Student: The target is a cupin type-1 domain-containing protein from Orbiliaceae, with this sequence: MSLALITLAPCGILPAHIHPRAANYVLSTKGSTRTYFYEENGAKMIENILTPNTMTIFPQAVLHTMFNEGCTEATLVSALSSEDPGTLTFANSLFELPIDLVSTTFGGDISSFRSRVPNLASNAIAGTRDCLARCRK

The starting design is an 86-residue minibinder: GSPFEYVNFAADGGKLDPEKLPPYQRVLRAIAVKLAHEAVEKGASQEELKEAAREVNRGDLARAKSLSPEELEAFADRVVREVANQ

Backbone model:
């Protein structure tokens, strides 16, 4: 087992990723966090709201993301079923592929976006424009 | 009340009944819940969480991995009850 403390600032996003070698048990301890996961092509996206003392599971190697849509800090504890779970961050991994393949997939030249993709590995990022504007008030 | 008894699976996220999880996953979930509540109560750092994980990996989780399927069911039931009674 591996354990991690997750802290999401107001509007914070944990970008879409997978853990190749582990299932991920996530317990909300403070605030409210919206979670999303997607098992495979043809499966429905699963969405949950985690309030304090509620838990969800992300099965092994499923694409998942988390979003604190609130204006206060959210905290969670992640328990991963492996001592070496691995992490594959979707956006970074996608844009490491040959850019012609990626551009074709999106239906147009997106080569200029490659330099805009930050290092998202294991880091929360700032939230949506609408969330940040709402929480400024 | 017991912290474990108040930990719910999110209805739409799980489609999983926590009582119907395979026994190793029931052990792992119970330990995760216990350690998460303890970490919040004492304000544990990430390094303290890493040490707690190493201790359970050498202890209850190592034992769980060594058990037969039948023994693991009984062990899972005991661990879940012990966490629920804390």
């Amino acid at each position: 087992m591996s354990l991690a403390l997750i802290t999401l600032a107001p509007c914070g996003i944990l970008p879409a990723h997978i853990h190749p070698r582990a299932a991920n048990y996530v317990l909300s301890t403070k605030g409210s966090t919206r979670t999303y996961f997607y098992e495979e092509n043809g499966a429905k996206m699963i969405e949950n709201i985690l309030t304090p003392n509620t838990m969800t599971i992300f099965p092994q190697a499923v694409l998942h993301t988390m979003f604190n849509e609130g204006c206060t800090e959210a905290t969670l504890v992640s328990a991963l079923s492996s001592e070496d779970p691995g992490t594959l961050t979707f956006a970074n991994s996608l844009f490491e592929l040959p850019i012609d393949l990626v551009s074709t997939t999106f239906g147009g030249d997106i080569s200029s976006f490659r330099s805009r993709v930050p290092n998202l590995a294991s880091n929360a990022i700032a939230g949506t424009r609408d969330c940040l504007a709402r929480c400024r008030k | 009340g017991s912290p474990f008894e108040y930990v719910n699976f999110a209805a739409d996220g799980g489609k999983l009944d926590p009582e119907k999880l395979p026994p190793y996953q029931r052990v792992l979930r119970a330990i995760a819940v216990k350690l998460a509540h303890e970490a919040v109560e004492k304000g544990a750092s990430q390094e303290e969480l890493k040490e707690a994980a190493r201790e359970v990996n050498r202890g209850d989780l190592a034992r769980a991995k060594s058990l037969s399927p039948e023994e693991l069911e009984a062990f899972a039931d005991r661990v879940v009850r012990e966490v629920a009674n804390q």

How does it sit on the target?

Tutor: None of these binders has been made or tested, so the structures and outcomes are all predictions. The design lays two helices and a loop against a largely hydrophobic surface of strands. From the loop, Phe9 and Leu16 rest on target Ile57. In helix 1, Leu28 meets target Met1 and Ser81, Arg29 meets target Tyr25 and Met55, and Ala36 faces target Leu27 and Val77. Helix 2 holds the target's N-terminal stretch through Gln46, Leu49, Ala53, Asn57 and Leu61.

Student: Call the best design so far the parent. How would a D12L/L28N/A44F/N57K mutant fare against it?

Tutor: Likely far worse, with no reliable pose. In the parent, Leu28 and Asn57 both touch target Met1, and Asn57 hydrogen-bonds to its backbone. Disturbing that grip may be the cause, though the four mutations cannot be separated.

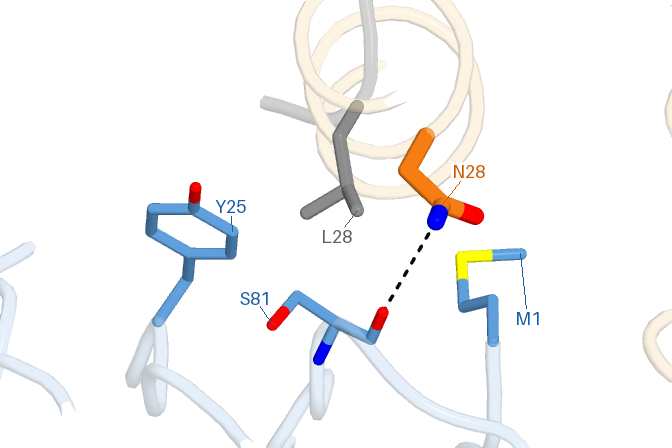
L28N is shown near target Met1, Tyr25 and Ser81, with the old side chain gray, the new one orange and target residues blue. Here and below, any dashes link polar atoms that lie close in one sampled model; the text counts only contacts that most of the models share.

Student: Does the binder attach better after Y6W/N8D/L21I/L61F?

Tutor: No, it is predicted to attach far less well, and its placement is uncertain. Of the replaced residues, only Leu61 makes a firm contact, with target Met1, while Asn8 grazes target Met55. These contacts do little to explain so large a loss.

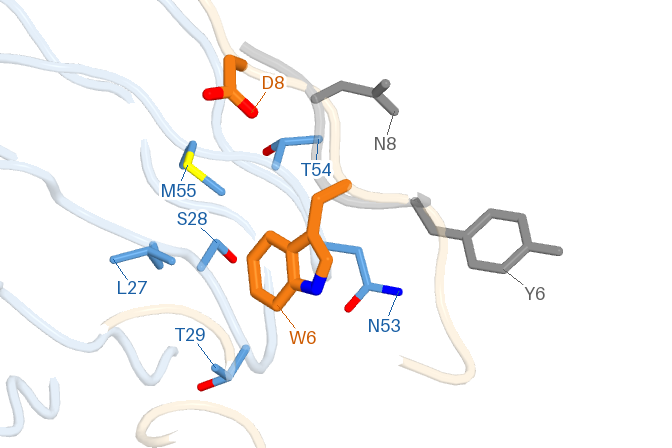
Y6W and N8D are shown near target Leu27, Thr29, Asn53 and Met55.

Student: How would you categorise the effect of A10V/L16F/L28K/R29Q on affinity?

Tutor: Strongly affinity-reducing in the prediction, with no settled pose. Lysine brings a charge to where binder Leu28 lies against target Met1, and glutamine shortens the side chain that reaches target Tyr25 and Met55. Either could hurt, as could the loop mutations.

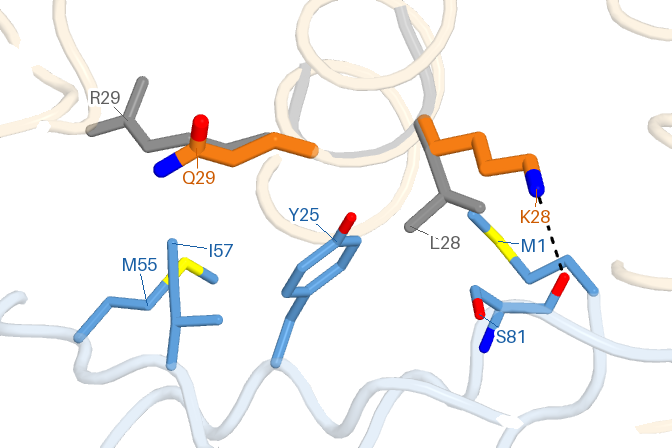
L28K and R29Q are shown with target Met1, Tyr25, Met55, Ile57 and Ser81.

Student: Is the L16V/A36R/N57Q mutant a worse or a better binder than the parent?

Tutor: It is expected to bind far worse, and cannot be placed reliably. Binder Ala36 sits against target Leu27 and Val77, a greasy spot that probably suits a long, charged arginine poorly. The other mutations also alter residues that touch the target, so the blame may be shared.

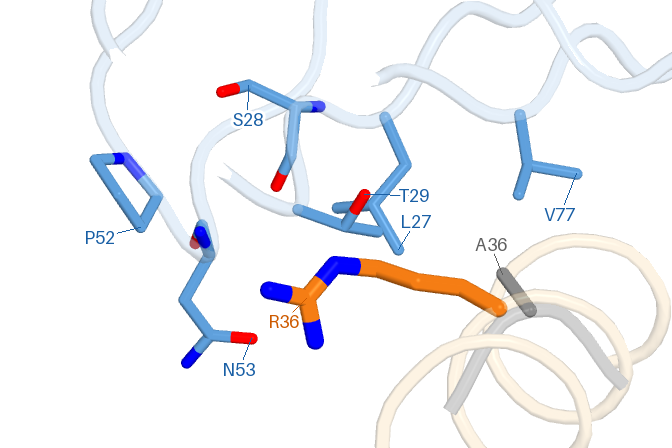
A36R is laid onto the parent's pose, near target Leu27, Thr29, Asn53 and Val77.

Student: Would you expect A11F/L35F to stabilise or destabilise the complex?

Tutor: The complex is likely destabilised. Binder Ala11 has no steady contact, whereas Phe11 reaches target Phe37, Ile46 and Ile57. Binder position 35 touches target Leu3 with either side chain. The contacts leave the loss unexplained, and show that touching more of the target need not help.

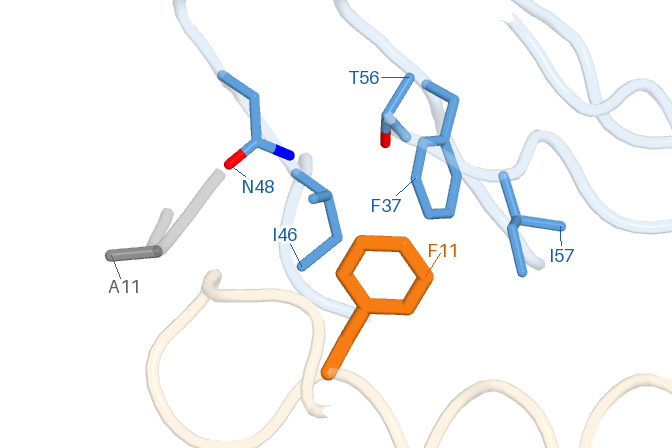
A11F is shown near target Phe37, Ile46 and Ile57, with the parent laid onto the mutant's pose.

Student: In the model, does L21Y/L49K tighten or loosen the complex?

Tutor: It loosens the modelled complex greatly, leaving no dependable pose. Binder Leu21 has no steady contact, but Leu49 nestles against target Leu3 and Leu5. A charge among those leucines is the likelier problem.

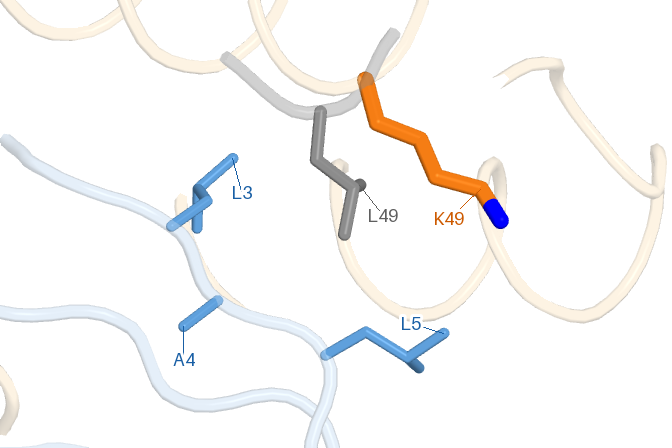
L49K is laid onto the parent's pose, beside target Leu3, Ala4 and Leu5.

Student: Were the binder to carry F4M/Q25H, how would it fare?

Tutor: Likely better, and this mutant becomes the parent. In helix 1, Gln25 only brushes target Tyr25, whereas His25 lies against it and hydrogen-bonds to it. Binder position 4 has no steady contact before or after. That points to the histidine, although the pose also shifts and neither mutation appears alone.

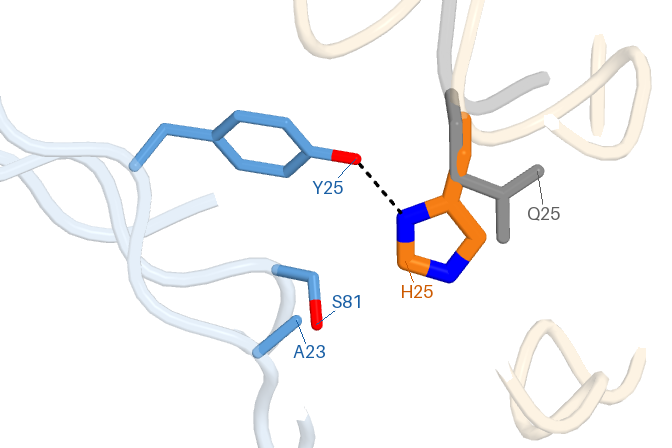
Q25H is shown with target Ala23, Tyr25 and Ser81.

Student: Does the binder attach better after L16Q/A32P?

Tutor: No, predicted attachment is far weaker, and no clear pose emerges. Glutamine puts a polar group where binder Leu16 covers target Ile57. Binder Ala32 only skims target Met1 and Ala79, but it lies within helix 1, which proline may distort by removing a backbone hydrogen bond.

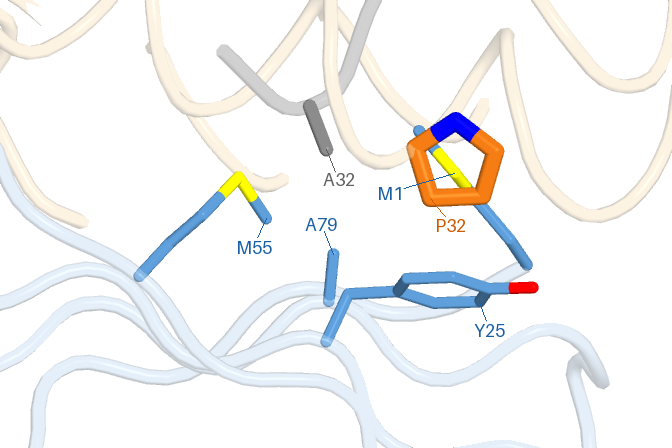
A32P is shown with target Met1, Tyr25, Met55 and Ala79.

Student: Is L16Y/H25M/H37T affinity-enhancing, affinity-reducing or neutral?

Tutor: Affinity-enhancing, as computed, so all three mutations carry forward. Binder Tyr16 keeps the contact with target Ile57, adds Pro59 and hydrogen-bonds to Glu39, which a leucine side chain cannot do. Binder Met25 lies against target Tyr25 and Ser81, with its backbone hydrogen-bonding to that tyrosine, and binder Leu21 now touches the same ring. Thr37 gives up only the histidine's faint contacts with target Leu27 and Asn53. The gain plausibly comes from positions 16 and 25.

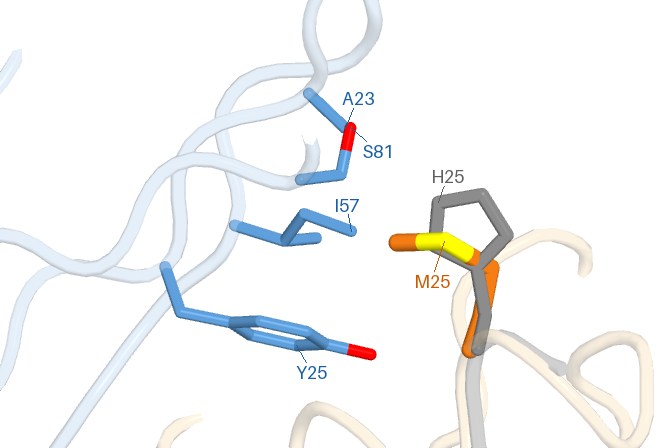
H25M is shown with target Ala23, Tyr25, Ile57 and Ser81.

Student: Does M4Y/F9I/Y16L/M25Y make a worse or a better binder than this parent?

Tutor: A far worse one, by prediction. The new tyrosine at binder position 25 keeps the backbone hydrogen bond and touches target Ala23, Tyr25 and Ile57. However, binder positions 4, 9 and 16 lose all steady contact, including the bond to target Glu39, and binder Val7 leaves target Met55. The loop's loss of grip probably outweighs anything the helix gains.

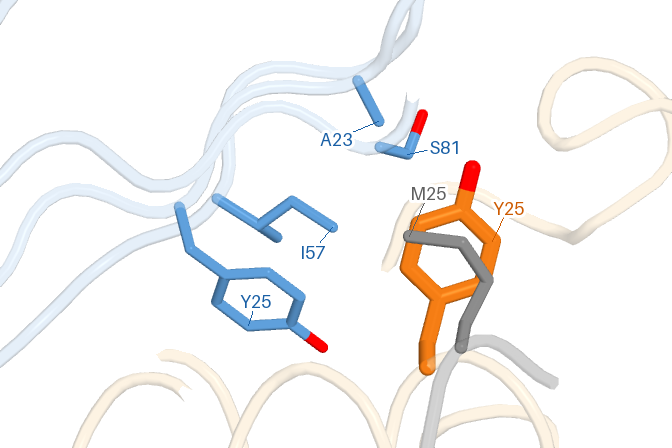
M25Y is shown with target Ala23, Tyr25, Ile57 and Ser81.

Student: What would you expect V33F/L49Y to do to the stability of the complex?

Tutor: It is likely destabilised a great deal. Binder Phe33 keeps target Met55 and adds Leu27, while binder Tyr49 keeps target Leu3 and Leu5 and adds Val77. Yet binder Asn57 no longer rests against target Met1. Perhaps the two larger rings prop helix 2 out of position.

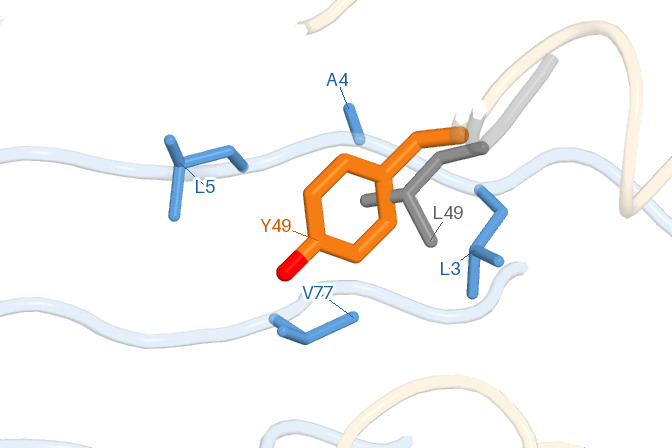
L49Y is shown with target Leu3, Ala4, Leu5 and Val77.

Student: Does M25I/A32V tighten or loosen the modelled complex?

Tutor: It loosens sharply in the model, with no trustworthy pose. Both new side chains branch at the beta carbon, which helices tend to disfavor. Isoleucine may also fit target Tyr25 and Ser81 less well than the flexible methionine does.

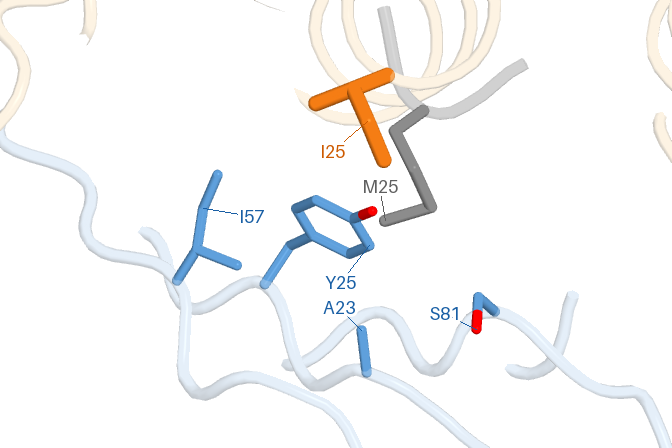
M25I is shown with target Ala23, Tyr25, Ile57 and Ser81.

Student: How would an E5H/F9M/A32F/S45L mutant fare?

Tutor: Likely better, and it becomes the parent. Where binder Ala32 hardly reaches the target, Phe32 spreads across target Leu3, Tyr25, Leu27, Met55, Val77, Ser78 and Ala79. Binder Met9 keeps target Ile57 and adds Met55 and Thr56. Binder positions 5 and 45 remain marginal, and Ile31 loses its contact with target Met1. Covering that hydrophobic patch with a ring is the most plausible gain, though Met9 may contribute.

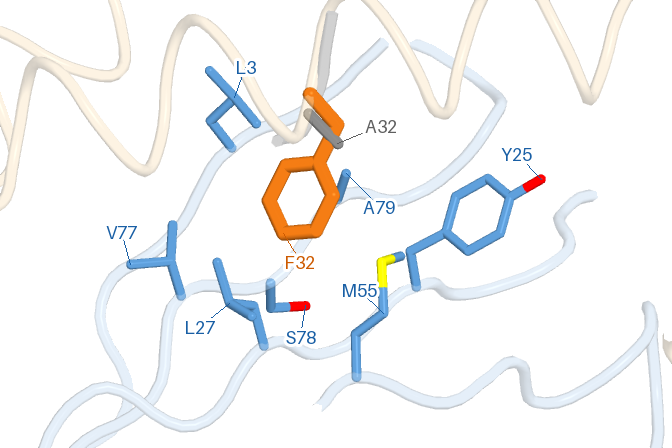
A32F is shown with target Leu3, Tyr25, Leu27, Met55, Val77, Ser78 and Ala79.

Student: After L21G/L49I/N57R/L61F, does the binder attach better?

Tutor: No, it is expected to attach far less well, and its pose is unresolved. Each replaced residue has a job in the parent: Leu21 touches target Tyr25, Leu49 covers target Leu3 to Leu5, and Asn57 and Leu61 hold target Met1. This mutant cannot tell us which change matters.

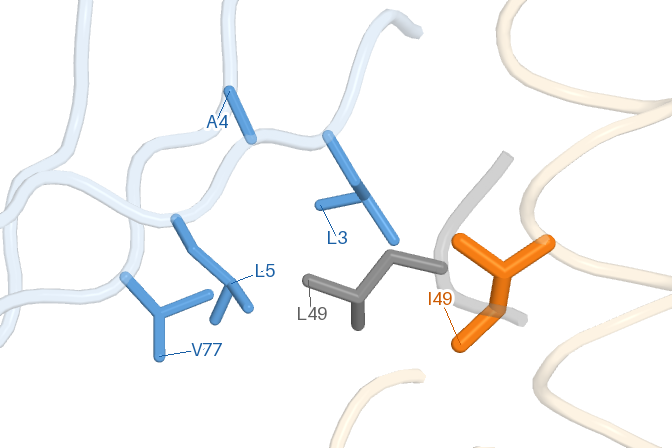
L49I is laid onto the parent's pose, beside target Leu3, Ala4, Leu5 and Val77.

Student: How would you categorise Y6K/L49M?

Tutor: About affinity-neutral in the prediction, so the parent stays. Binder position 6 grazes target Asn53 either way. Binder Met49 keeps target Leu3 and Leu5 but drops Ala4, while binder Phe32 picks up target Val26. A flexible hydrophobic residue seems an adequate substitute for this leucine.

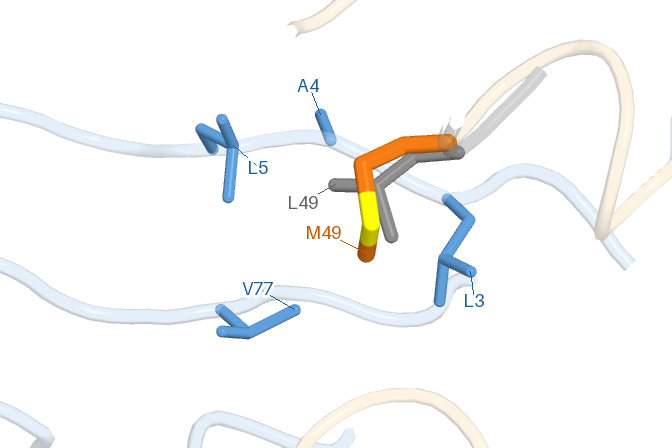
L49M is shown with target Leu3, Ala4, Leu5 and Val77.

Student: Is the binder worse or better after H5D/L49I?

Tutor: It is predicted to bind better, and both mutations are kept. Binder position 5 still has no steady contact, and Ile49 holds target Leu3 and Leu5 without Ala4. Binder Phe32 gains target Val26, and binder Gln46 settles against target Leu5 while losing its hydrogen bond to the Leu3 backbone. These small shifts do not clearly explain the gain. Isoleucine is evidently tolerated here, so the earlier loss with L49I probably involves its companion mutations.

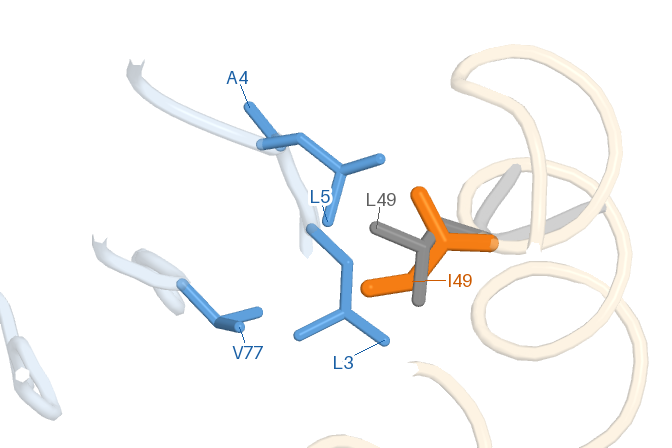
L49I is shown with target Leu3, Ala4, Leu5 and Val77.

Student: Would Y6R/M9W/A10Q/L28Q stabilise or destabilise the complex?

Tutor: It is likely destabilised. There are new hydrogen bonds, from binder Gln10 to target Asn48 and Thr56, and from binder Gln28 to target Tyr25 and the Ser81 backbone. But Gln28 lacks the leucine's contact with target Met1, Trp9 loses target Thr56, Arg6 only brushes target Asn53, and binder Leu21 leaves target Tyr25. Polar groups must shed water to bond, so the new bonds may not repay the lost packing.

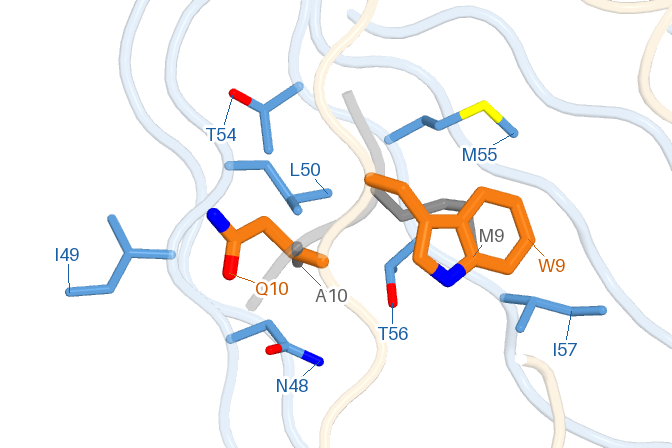
A10Q and M9W are shown with target Asn48, Leu50, Thr54, Met55, Thr56 and Ile57.

Student: In the model, does F32L/A36H/I49V tighten or loosen the complex?

Tutor: The modelled complex is far looser, with no convincing pose. Leucine probably cannot cover the patch under binder Phe32, histidine may crowd target Val77, and valine offers less to target Leu3 and Leu5. Their separate effects are unknown.

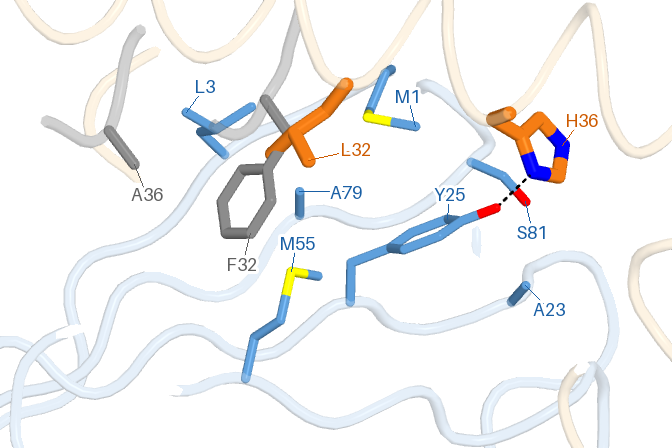
F32L and A36H are shown with target Met1, Leu3, Tyr25, Met55 and Ala79.

Student: Which design is best overall?

Tutor: The one from the H5D/L49I step, which has a confidently modelled interface and is predicted to bind far better than the start. It carries F4M/E5D/F9M/L16Y/Q25M/A32F/H37T/S45L/L49I, and its sequence is: GSPMDYVNMAADGGKYDPEKLPPYMRVLRAIFVKLATEAVEKGALQEEIKEAAREVNRGDLARAKSLSPEELEAFADRVVREVANQ

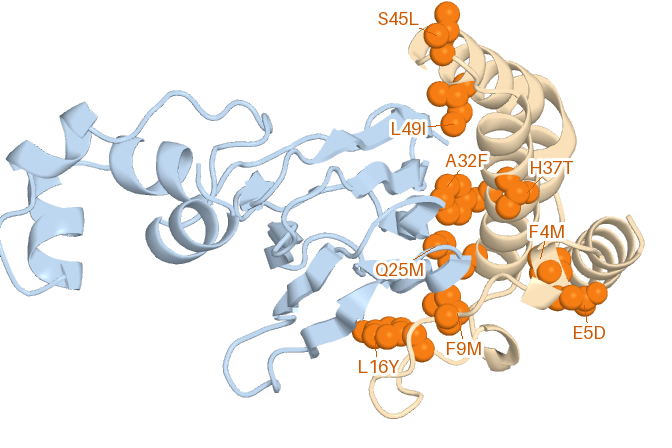
The whole final complex is shown with the target pale blue, the binder pale orange and the side chains that differ from the start as orange spheres.

Student: What does this target want from a binder?

Tutor: The predictions favor hydrophobic cover for its strands, with hydrogen bonds around the edges. In helix 1, that means phenylalanine at 32 on the central patch, a small alanine at 36 against target Val77, and Met25, Leu28 and Arg29 around target Tyr25.

In the binder's loop, they favor Met9 and Tyr16 on target Ile57, with Tyr16 hydrogen-bonding to target Glu39 and Lys15 forming a salt bridge to it. The backbone of binder Asn8 and Ala10 pairs with the target strand carrying Asn53 and Met55. In helix 2, they favor a medium-sized hydrophobic residue at 49, such as isoleucine, against target Leu3 and Leu5, with Asn57 and Leu61 holding target Met1.

Because the mutations come in groups, what to avoid is an inference. The predictions lean against polar residues at binder position 28, proline or smaller aliphatic residues in place of Phe32, bulk at 36, lysine or tyrosine at 49, and replacing Asn57. They also disfavor gaining new contacts at the expense of the loop's grip or the hold on target Met1.